# Mutating a nanobody against a DUF3291 domain-containing protein

The target is a DUF3291 domain-containing protein from Bacteroidota.

Target sequence: MIISTTELRVKDLLQLPLFFRLSKASVEQARRAPGNLQVSVRGTLLSGMTLTAWKDEASMMAYRNSGAHAEAMRNLKKVTRRYRTIWYEADGIPNWKEARQKLLQKPFREF

Starting nanobody, numbered sequentially along the chain: QVQLVESGGGLVQPGGSLRLSCAASGFILKIFYMGWYRQAPGKQRELVARFFDDGGTNYADSVKGRFTISGDNAKNTVYLQMNSLKPEDTAVYYCNANVLGRGSRFSTENYWGQGTQVTVSS

Folding the sequences together gives this model.
Amino acid sequence: MIISTTELRVKDLLQLPLFFRLSKASVEQARRAPGNLQVSVRGTLLSGMTLTAWKDEASMMAYRNSGAHAEAMRNLKKVTRRYRTIWYEADGIPNWKEARQKLLQKPFREF
Amino acid sequence: QVQLVESGGGLVQPGGSLRLSCAASGFILKIFYMGWYRQAPGKQRELVARFFDDGGTNYADSVKGRFTISGDNAKNTVYLQMNSLKPEDTAVYYCNANVLGRGSRFSTENYWGQGTQVTVSS
């Protein structure tokens, strides 16, 4: 299976409504996307992490490149201060500690 | 805390049927989906079926046309009707619920049942 973990921080309080709208729509899309195995989200008012599990890389990429997630990516610079993501093959779905350890291997992209 | 209680597993002959049920109890604000996963010995846990809050469903290809998931969102309960059972369906079946996090509208939580054994054998 493929595990994808993403961390984001909101640009500022003015962008908060758009940030949440895009994030909610992306999460709803992921839950129903072909090949999705699990969706987990945690966060605060200004930041969040997502953990998604996928049957294969093709399923994950089809989700990423379409619908609400594609719209979210087109708005990333506008609504996001910093962002990092990783995906990898795994035999099971990690807990949050394990997922964060993998994610720490990636630098933030600042906007 | 949220608890998931599965029932309905057992031993059945090839071609037989079983009906699994899972009820979620405890403090629950919203369930986004409930579903069934299975794990055979020496294999990874795999998704079998999901029942969404809008009444939508999805299925693994290996069970499509043989298994039917249904649910009652008012009762926080999901059912899996398993027909035309094959030896390959032998596994521990786990109920899962993806729910809105308590105390935080920005989080989701995943709960798992203890599992129920399904054995398909002559």

All structures and binding changes here come from computational prediction, not from measurement.

## 1. R50→L and T108→W

Is binding impaired by R50→L with T108→W?

Result: Yes, it is predicted to be severely impaired.

In the starting nanobody, R50 in CDR2 hydrogen-bonds to the target's backbone at R31, N36 and L37, and to the N36 side chain. T108 in CDR3 bonds to the backbone of target V41. Leucine cannot replace arginine's bonds, and tryptophan is much bulkier than threonine. The variant has no reliable docked structure, and either mutation could be responsible.

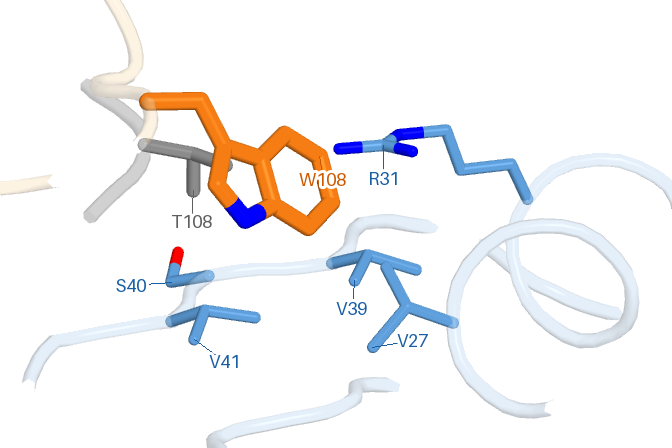
T108→W overlaid on the earlier pose, with the old side chain gray, the new one orange and target V27, R31 and V39–V41 blue. Here and below, any dashes link polar atoms that lie close in one sampled model; the discussion ignores those that don't recur across predictions.

## 2. Y33→E and R50→T

Can I order Y33→E with R50→T without worrying about losing binding?

Result: No, predicted binding drops sharply.

The nanobody's Y33, in CDR1, rests against target R31. Glutamate could in principle pair with that arginine, but it gives up the ring, while threonine is probably too short to make R50's bonds. No convincing complex emerges.

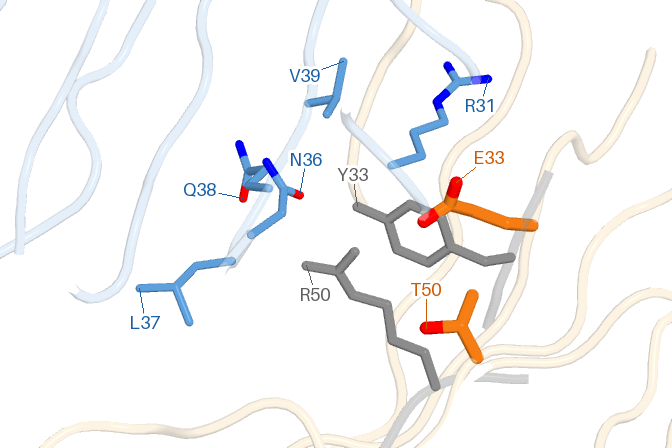
R50→T and Y33→E with target R31 and N36–V39.

## 3. R50→F and T108→V

What is the expected binding outcome of R50→F with T108→V?

Result: Probably greatly diminished binding.

Valine keeps threonine's shape but lacks its hydroxyl, and phenylalanine offers bulk without any of arginine's hydrogen-bond donors. Again the nanobody cannot be placed with confidence. With the T108 change this mild, suspicion falls on losing R50, though neither is tested alone.

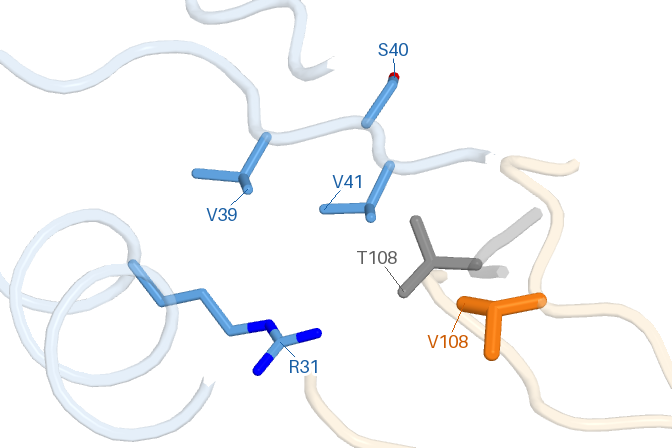
T108→V overlaid on the earlier pose, near target R31 and V39–V41.

## 4. R50→H and F106→Y

Might the variant with R50→H and F106→Y be expected to bind the target more poorly?

Result: Yes, much poorer binding is expected.

H50 only grazes target R31, and the arginine's hydrogen bonds are gone. In CDR3, Y106 keeps phenylalanine's contacts with target F20, T44 and L45, losing just G43. The larger disruption is at position 50, which suggests that the site needs arginine's reach and multiple donors.

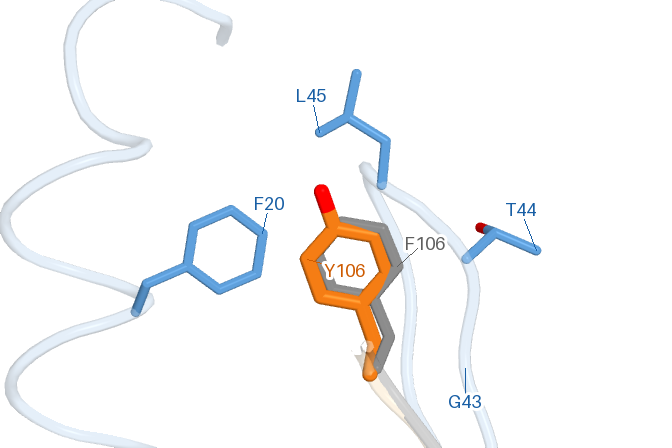
F106→Y beside target F20, G43, T44 and L45.

## 5. F32→R

Is F32→R expected to increase the nanobody's affinity for the target?

Result: No; a large decrease is expected.

The nanobody's F32, in CDR1, lies against target R31. An aromatic ring is a good partner for arginine, whereas a second arginine brings like charges together. The lost ring and the repulsion may both explain why no dependable pose is found.

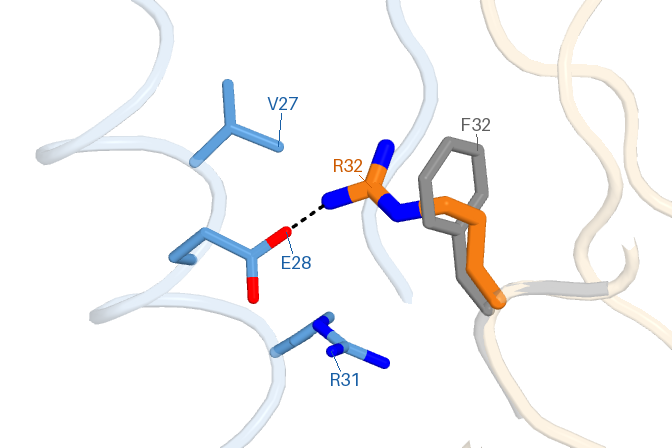
F32→R near target V27, E28 and R31.

## 6. F52→M and N98→M

Is binding preserved, improved, or reduced following F52→M with N98→M?

Result: Reduced, according to the prediction.

In CDR2, M52 still touches target R31 and R32, as the ring did. In CDR3, M98 touches target V39 but loses asparagine's hydrogen bonds to R31 and the V39 backbone. Nearby, the nanobody's D53 switches its salt bridge from target R32 to R31, and its F32 trades packing against R31 for a backbone hydrogen bond. The lost N98 bonds are a plausible cost, but the missing ring could matter too.

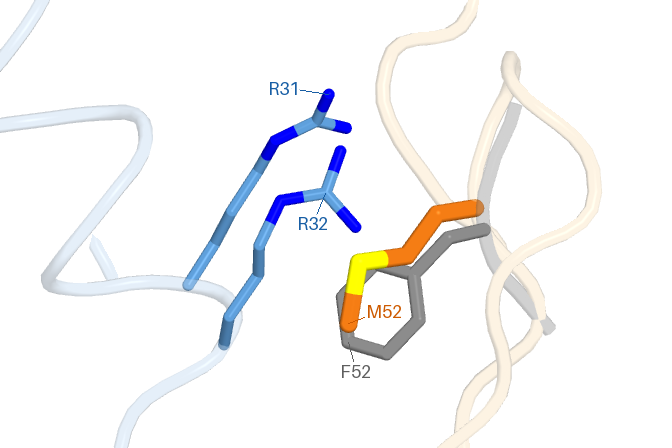
F52→M against target R31 and R32.

## 7. N58→L

Is binding impaired by N58→L?

Result: Not at all; it is predicted to be enhanced.

The nanobody's N58, in CDR2, only brushes target R31. Leucine settles against target R32 instead. Arginine has a hydrocarbon stem beneath its charged tip, so a nonpolar neighbor can suit it, and this added packing probably explains the gain. The L58 variant becomes the best design so far.

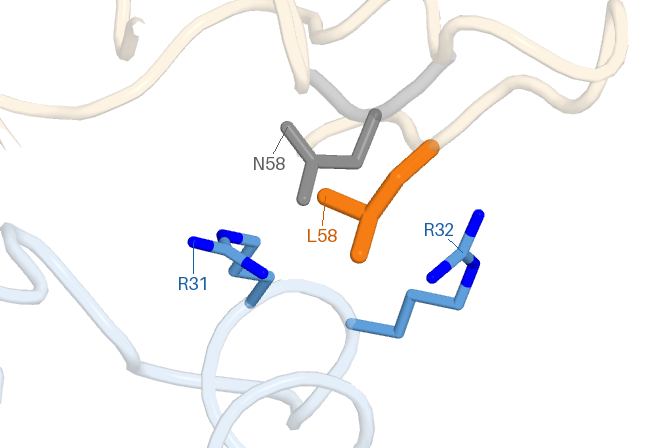
N58→L beside target R31 and R32.

## 8. S107→D

Can I order S107→D without worrying about losing binding?

Result: Yes, predicted binding holds steady.

In the best design so far, S107 in CDR3 makes only glancing contact with target V41, R42 and G43. Aspartate lies against R42 and hydrogen-bonds to the G43 backbone, but the nanobody's T108 loses its packing against V41. These changes may cancel, and serine stays.

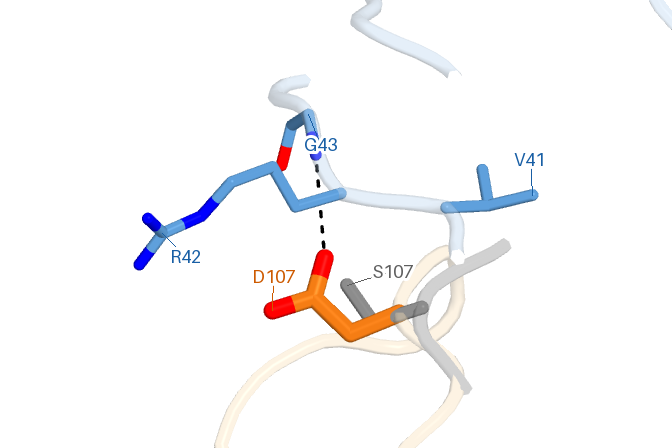
S107→D alongside target V41, R42 and G43.

## 9. T108→M

What is the expected binding outcome of T108→M?

Result: Probably diminished binding.

Methionine keeps the backbone-to-backbone bond and the packing with target V41, and reaches further to V27 and R31. It gives up threonine's side-chain bond to the V41 backbone. The extra contacts apparently do not pay for a long, flexible side chain here, so the mutation is dropped.

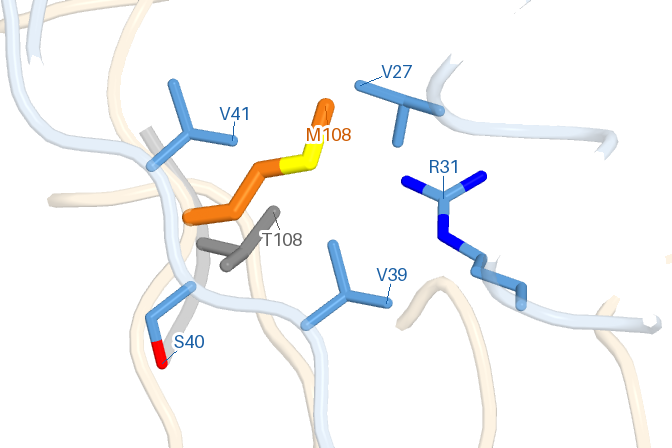
T108→M among target V27, R31 and V39–V41.

## 10. S104→R and S107→D

Might the variant with S104→R and S107→D be expected to bind more poorly?

Result: No; predicted binding is similar.

The nanobody's S104, in CDR3, hydrogen-bonds to the backbone of target G43, while arginine there finds no lasting partner. D107 again touches target R42 and bonds to G43, perhaps making up for the loss. Neither mutation is kept.

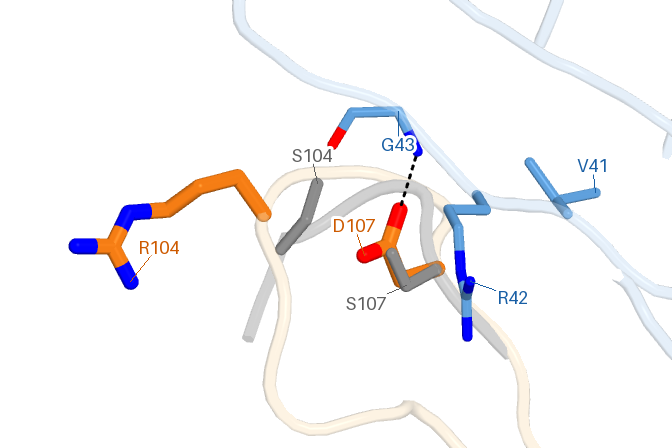
S104→R and S107→D near target V41, R42 and G43.

## 11. F32→D

Is F32→D expected to increase affinity?

Result: No; a decrease is expected.

Aspartate replaces the ring's packing against target R31 with a salt bridge and a backbone hydrogen bond. The nanobody's D53 also pairs with R31, and its Y33 bonds to the target's V39 backbone, but its N98 loses the bond to R31. With either charge faring worse at position 32, the ring itself seems to matter.

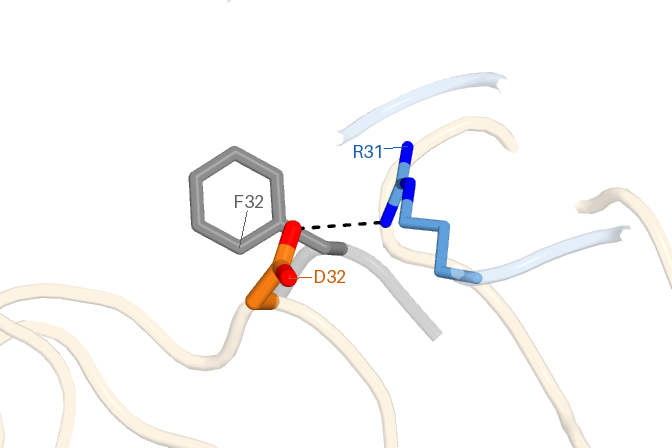
F32→D next to target R31.

## 12. N98→S and T108→I

Is binding preserved, improved, or reduced following N98→S with T108→I?

Result: Improved, in the prediction.

The shorter S98 loses asparagine's bonds to target R31 and V39 and only skims them. I108 gives up the hydroxyl bond but keeps the backbone pairing with target V41 and nestles against both V27 and V41. A compact, branched hydrophobic side chain plausibly fits these valines better than methionine, though this variant cannot separate its two mutations. Both join L58 in the best design so far.

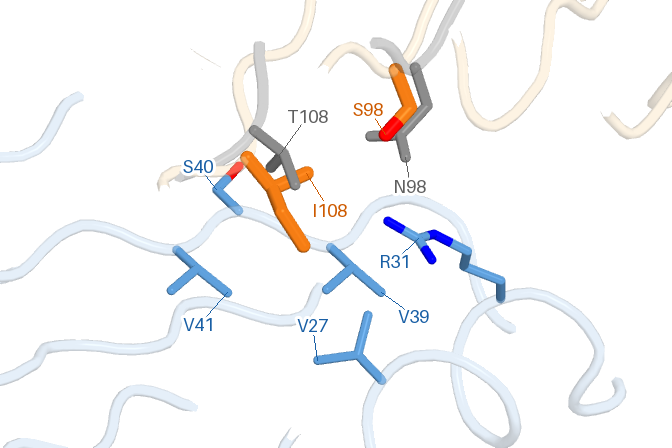
N98→S and T108→I with target V27, R31 and V39–V41.

## 13. S107→D

Is binding impaired by S107→D now that its neighbor is I108?

Result: No, it is predicted to be preserved.

Aspartate again turns serine's faint contacts into a hydrogen bond with the backbone of target G43, this time without packing against R42. The bond seems to add little, so S107 remains.

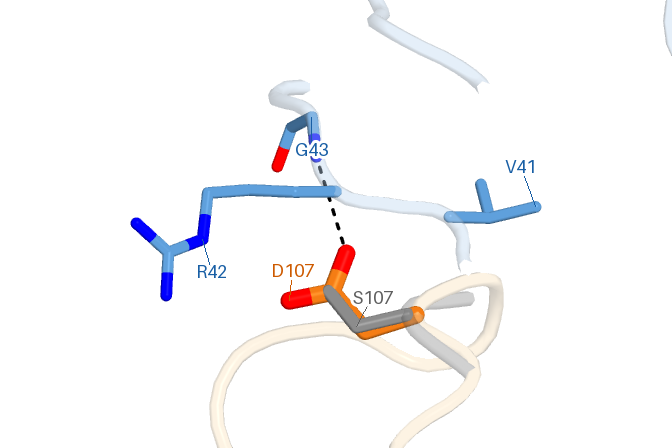
S107→D by target V41, R42 and G43.

## 14. F52→D and F106→Q

Can I order F52→D with F106→Q without worrying about losing binding?

Result: No, binding is predicted to fall steeply.

The nanobody's F52 covers target R31 and R32, and its F106 touches target F20 in the current design. Both rings give way to polar side chains, and no trustworthy complex is found. Lost packing at either site could be the cause, despite aspartate's favorable charge.

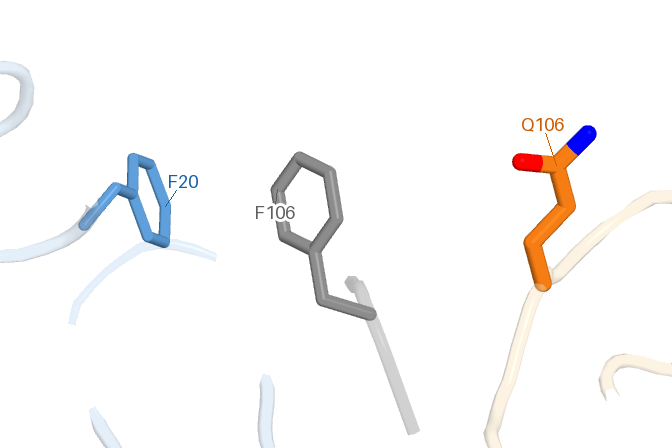
F106→Q overlaid on the earlier pose, near target F20.

## 15. F32→D

What is the expected binding outcome of F32→D in the design carrying S98 and I108?

Result: Probably diminished binding.

D32 touches target R31 and forms a salt bridge with it, but also sits close to the negatively charged target E28. This design has no N98 bond to lose, so that loss is unlikely to be the whole story in variant 11. The missing ring is common to both, and F32 stays.

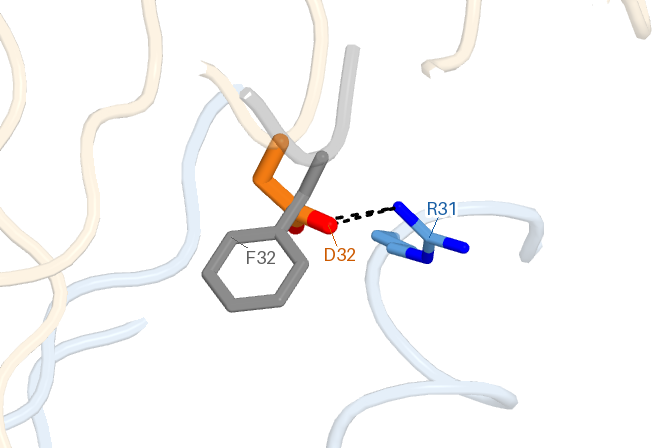
F32→D facing target R31.

## 16. R105→L

Might the R105→L variant be expected to bind more poorly?

Result: No; binding is expected to be similar.

The nanobody's R105, in CDR3, makes only marginal contact with target L45, and leucine makes no consistent contact at all. The position appears to contribute little, and arginine is retained.

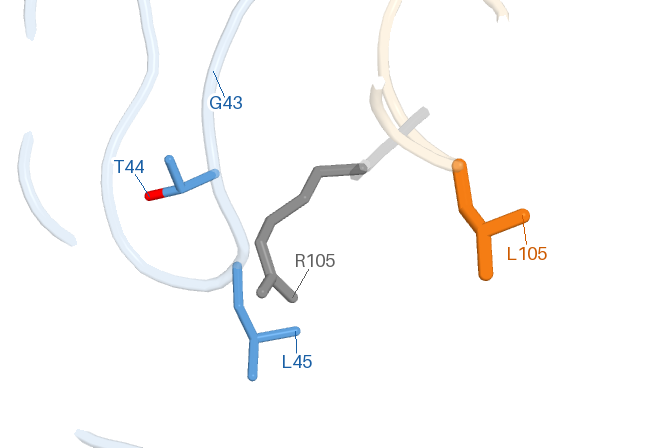
R105→L near target G43, T44 and L45.

## 17. S98→N

Is S98→N expected to increase affinity?

Result: Yes, an increase is expected.

Restoring asparagine brings back the hydrogen bonds to target R31 and the V39 backbone, which serine seems too short to make. This becomes the best design so far. It also clarifies variant 12: serine was a handicap, and the predicted gain belongs to T108→I.

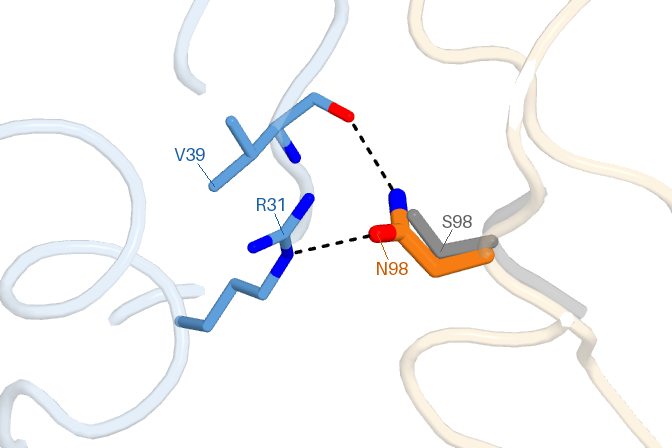
S98→N with target R31 and V39.

## 18. F52→P

Is binding preserved, improved, or reduced following F52→P?

Result: Greatly reduced, the model predicts.

Proline keeps none of the ring's steady contact with target R31 and R32, and may also distort CDR2. Together with the methionine and aspartate variants, this single mutation suggests that the two arginines favor a broad aromatic face.

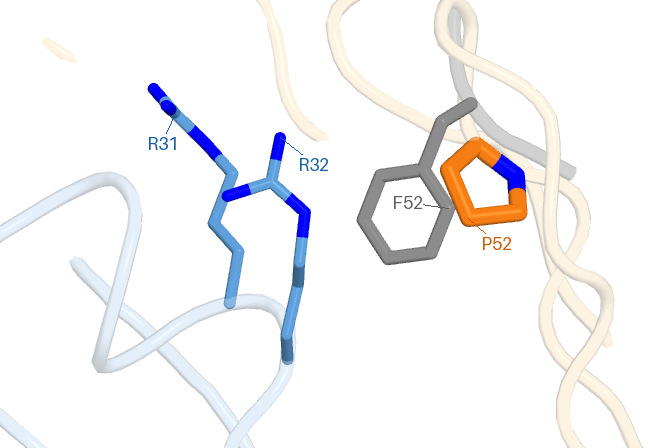
F52→P beside target R31 and R32.

## 19. E109→D

Is binding impaired by E109→D?

Result: No, the prediction is that it is preserved.

The nanobody's E109, in CDR3, has no persistent contact with the target, and aspartate only grazes target V41. Shortening the side chain while keeping its charge seems to matter little, so glutamate stays.

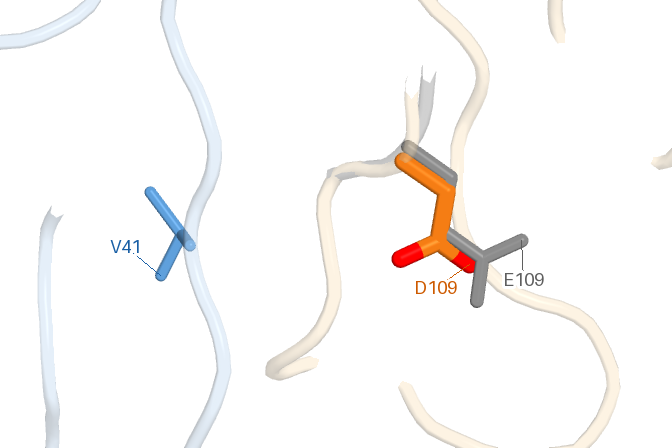
E109→D near target V41.

## The best design and what this target wants

The best design overall is variant 17, which differs from the start by N58→L and T108→I. It has a confidently modelled interface and is predicted to bind far better.

Final sequence: QVQLVESGGGLVQPGGSLRLSCAASGFILKIFYMGWYRQAPGKQRELVARFFDDGGTLYADSVKGRFTISGDNAKNTVYLQMNSLKPEDTAVYYCNANVLGRGSRFSIENYWGQGTQVTVSS

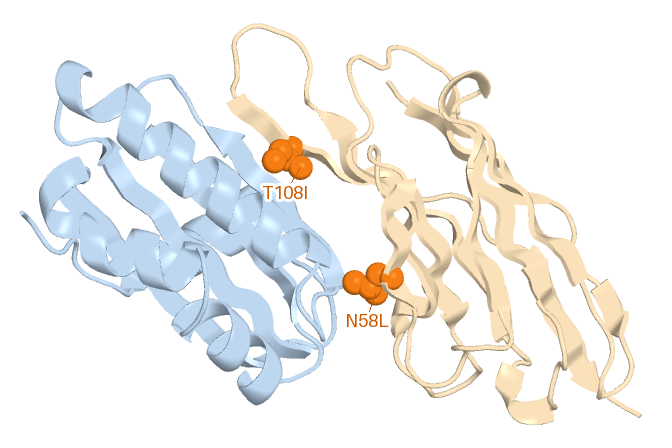
The final complex, with the target pale blue, the nanobody pale orange and the mutated side chains as orange spheres.

Around the target's helical R31 and R32, the predictions favor aromatic and nonpolar cover: the nanobody's F32, Y33 and F52 against R31, and F52 and L58 against R32, where D54 adds a salt bridge. They disfavor charged replacements for F32, even one that forms a salt bridge, and proline in place of F52.

From target N36 through the strand ending at G43, they favor hydrogen-bonding partners. The nanobody's R50 bonds to N36 and the R31 backbone, and every variant replacing it fares far worse, although each carries a second mutation. N98 links target R31 and V39 and is preferred over serine. The nanobody's Y37 and N110, never mutated, add bonds to target L37, V39 and S40.

At nanobody position 108, whose backbone pairs with target V41, the predictions favor compact, branched isoleucine over threonine or the longer methionine. F106 covers target T44 and L45 in the final model and is sensible to keep, though it was never changed alone. The substitutions tried at nanobody positions 104, 105, 107 and 109 make little predicted difference.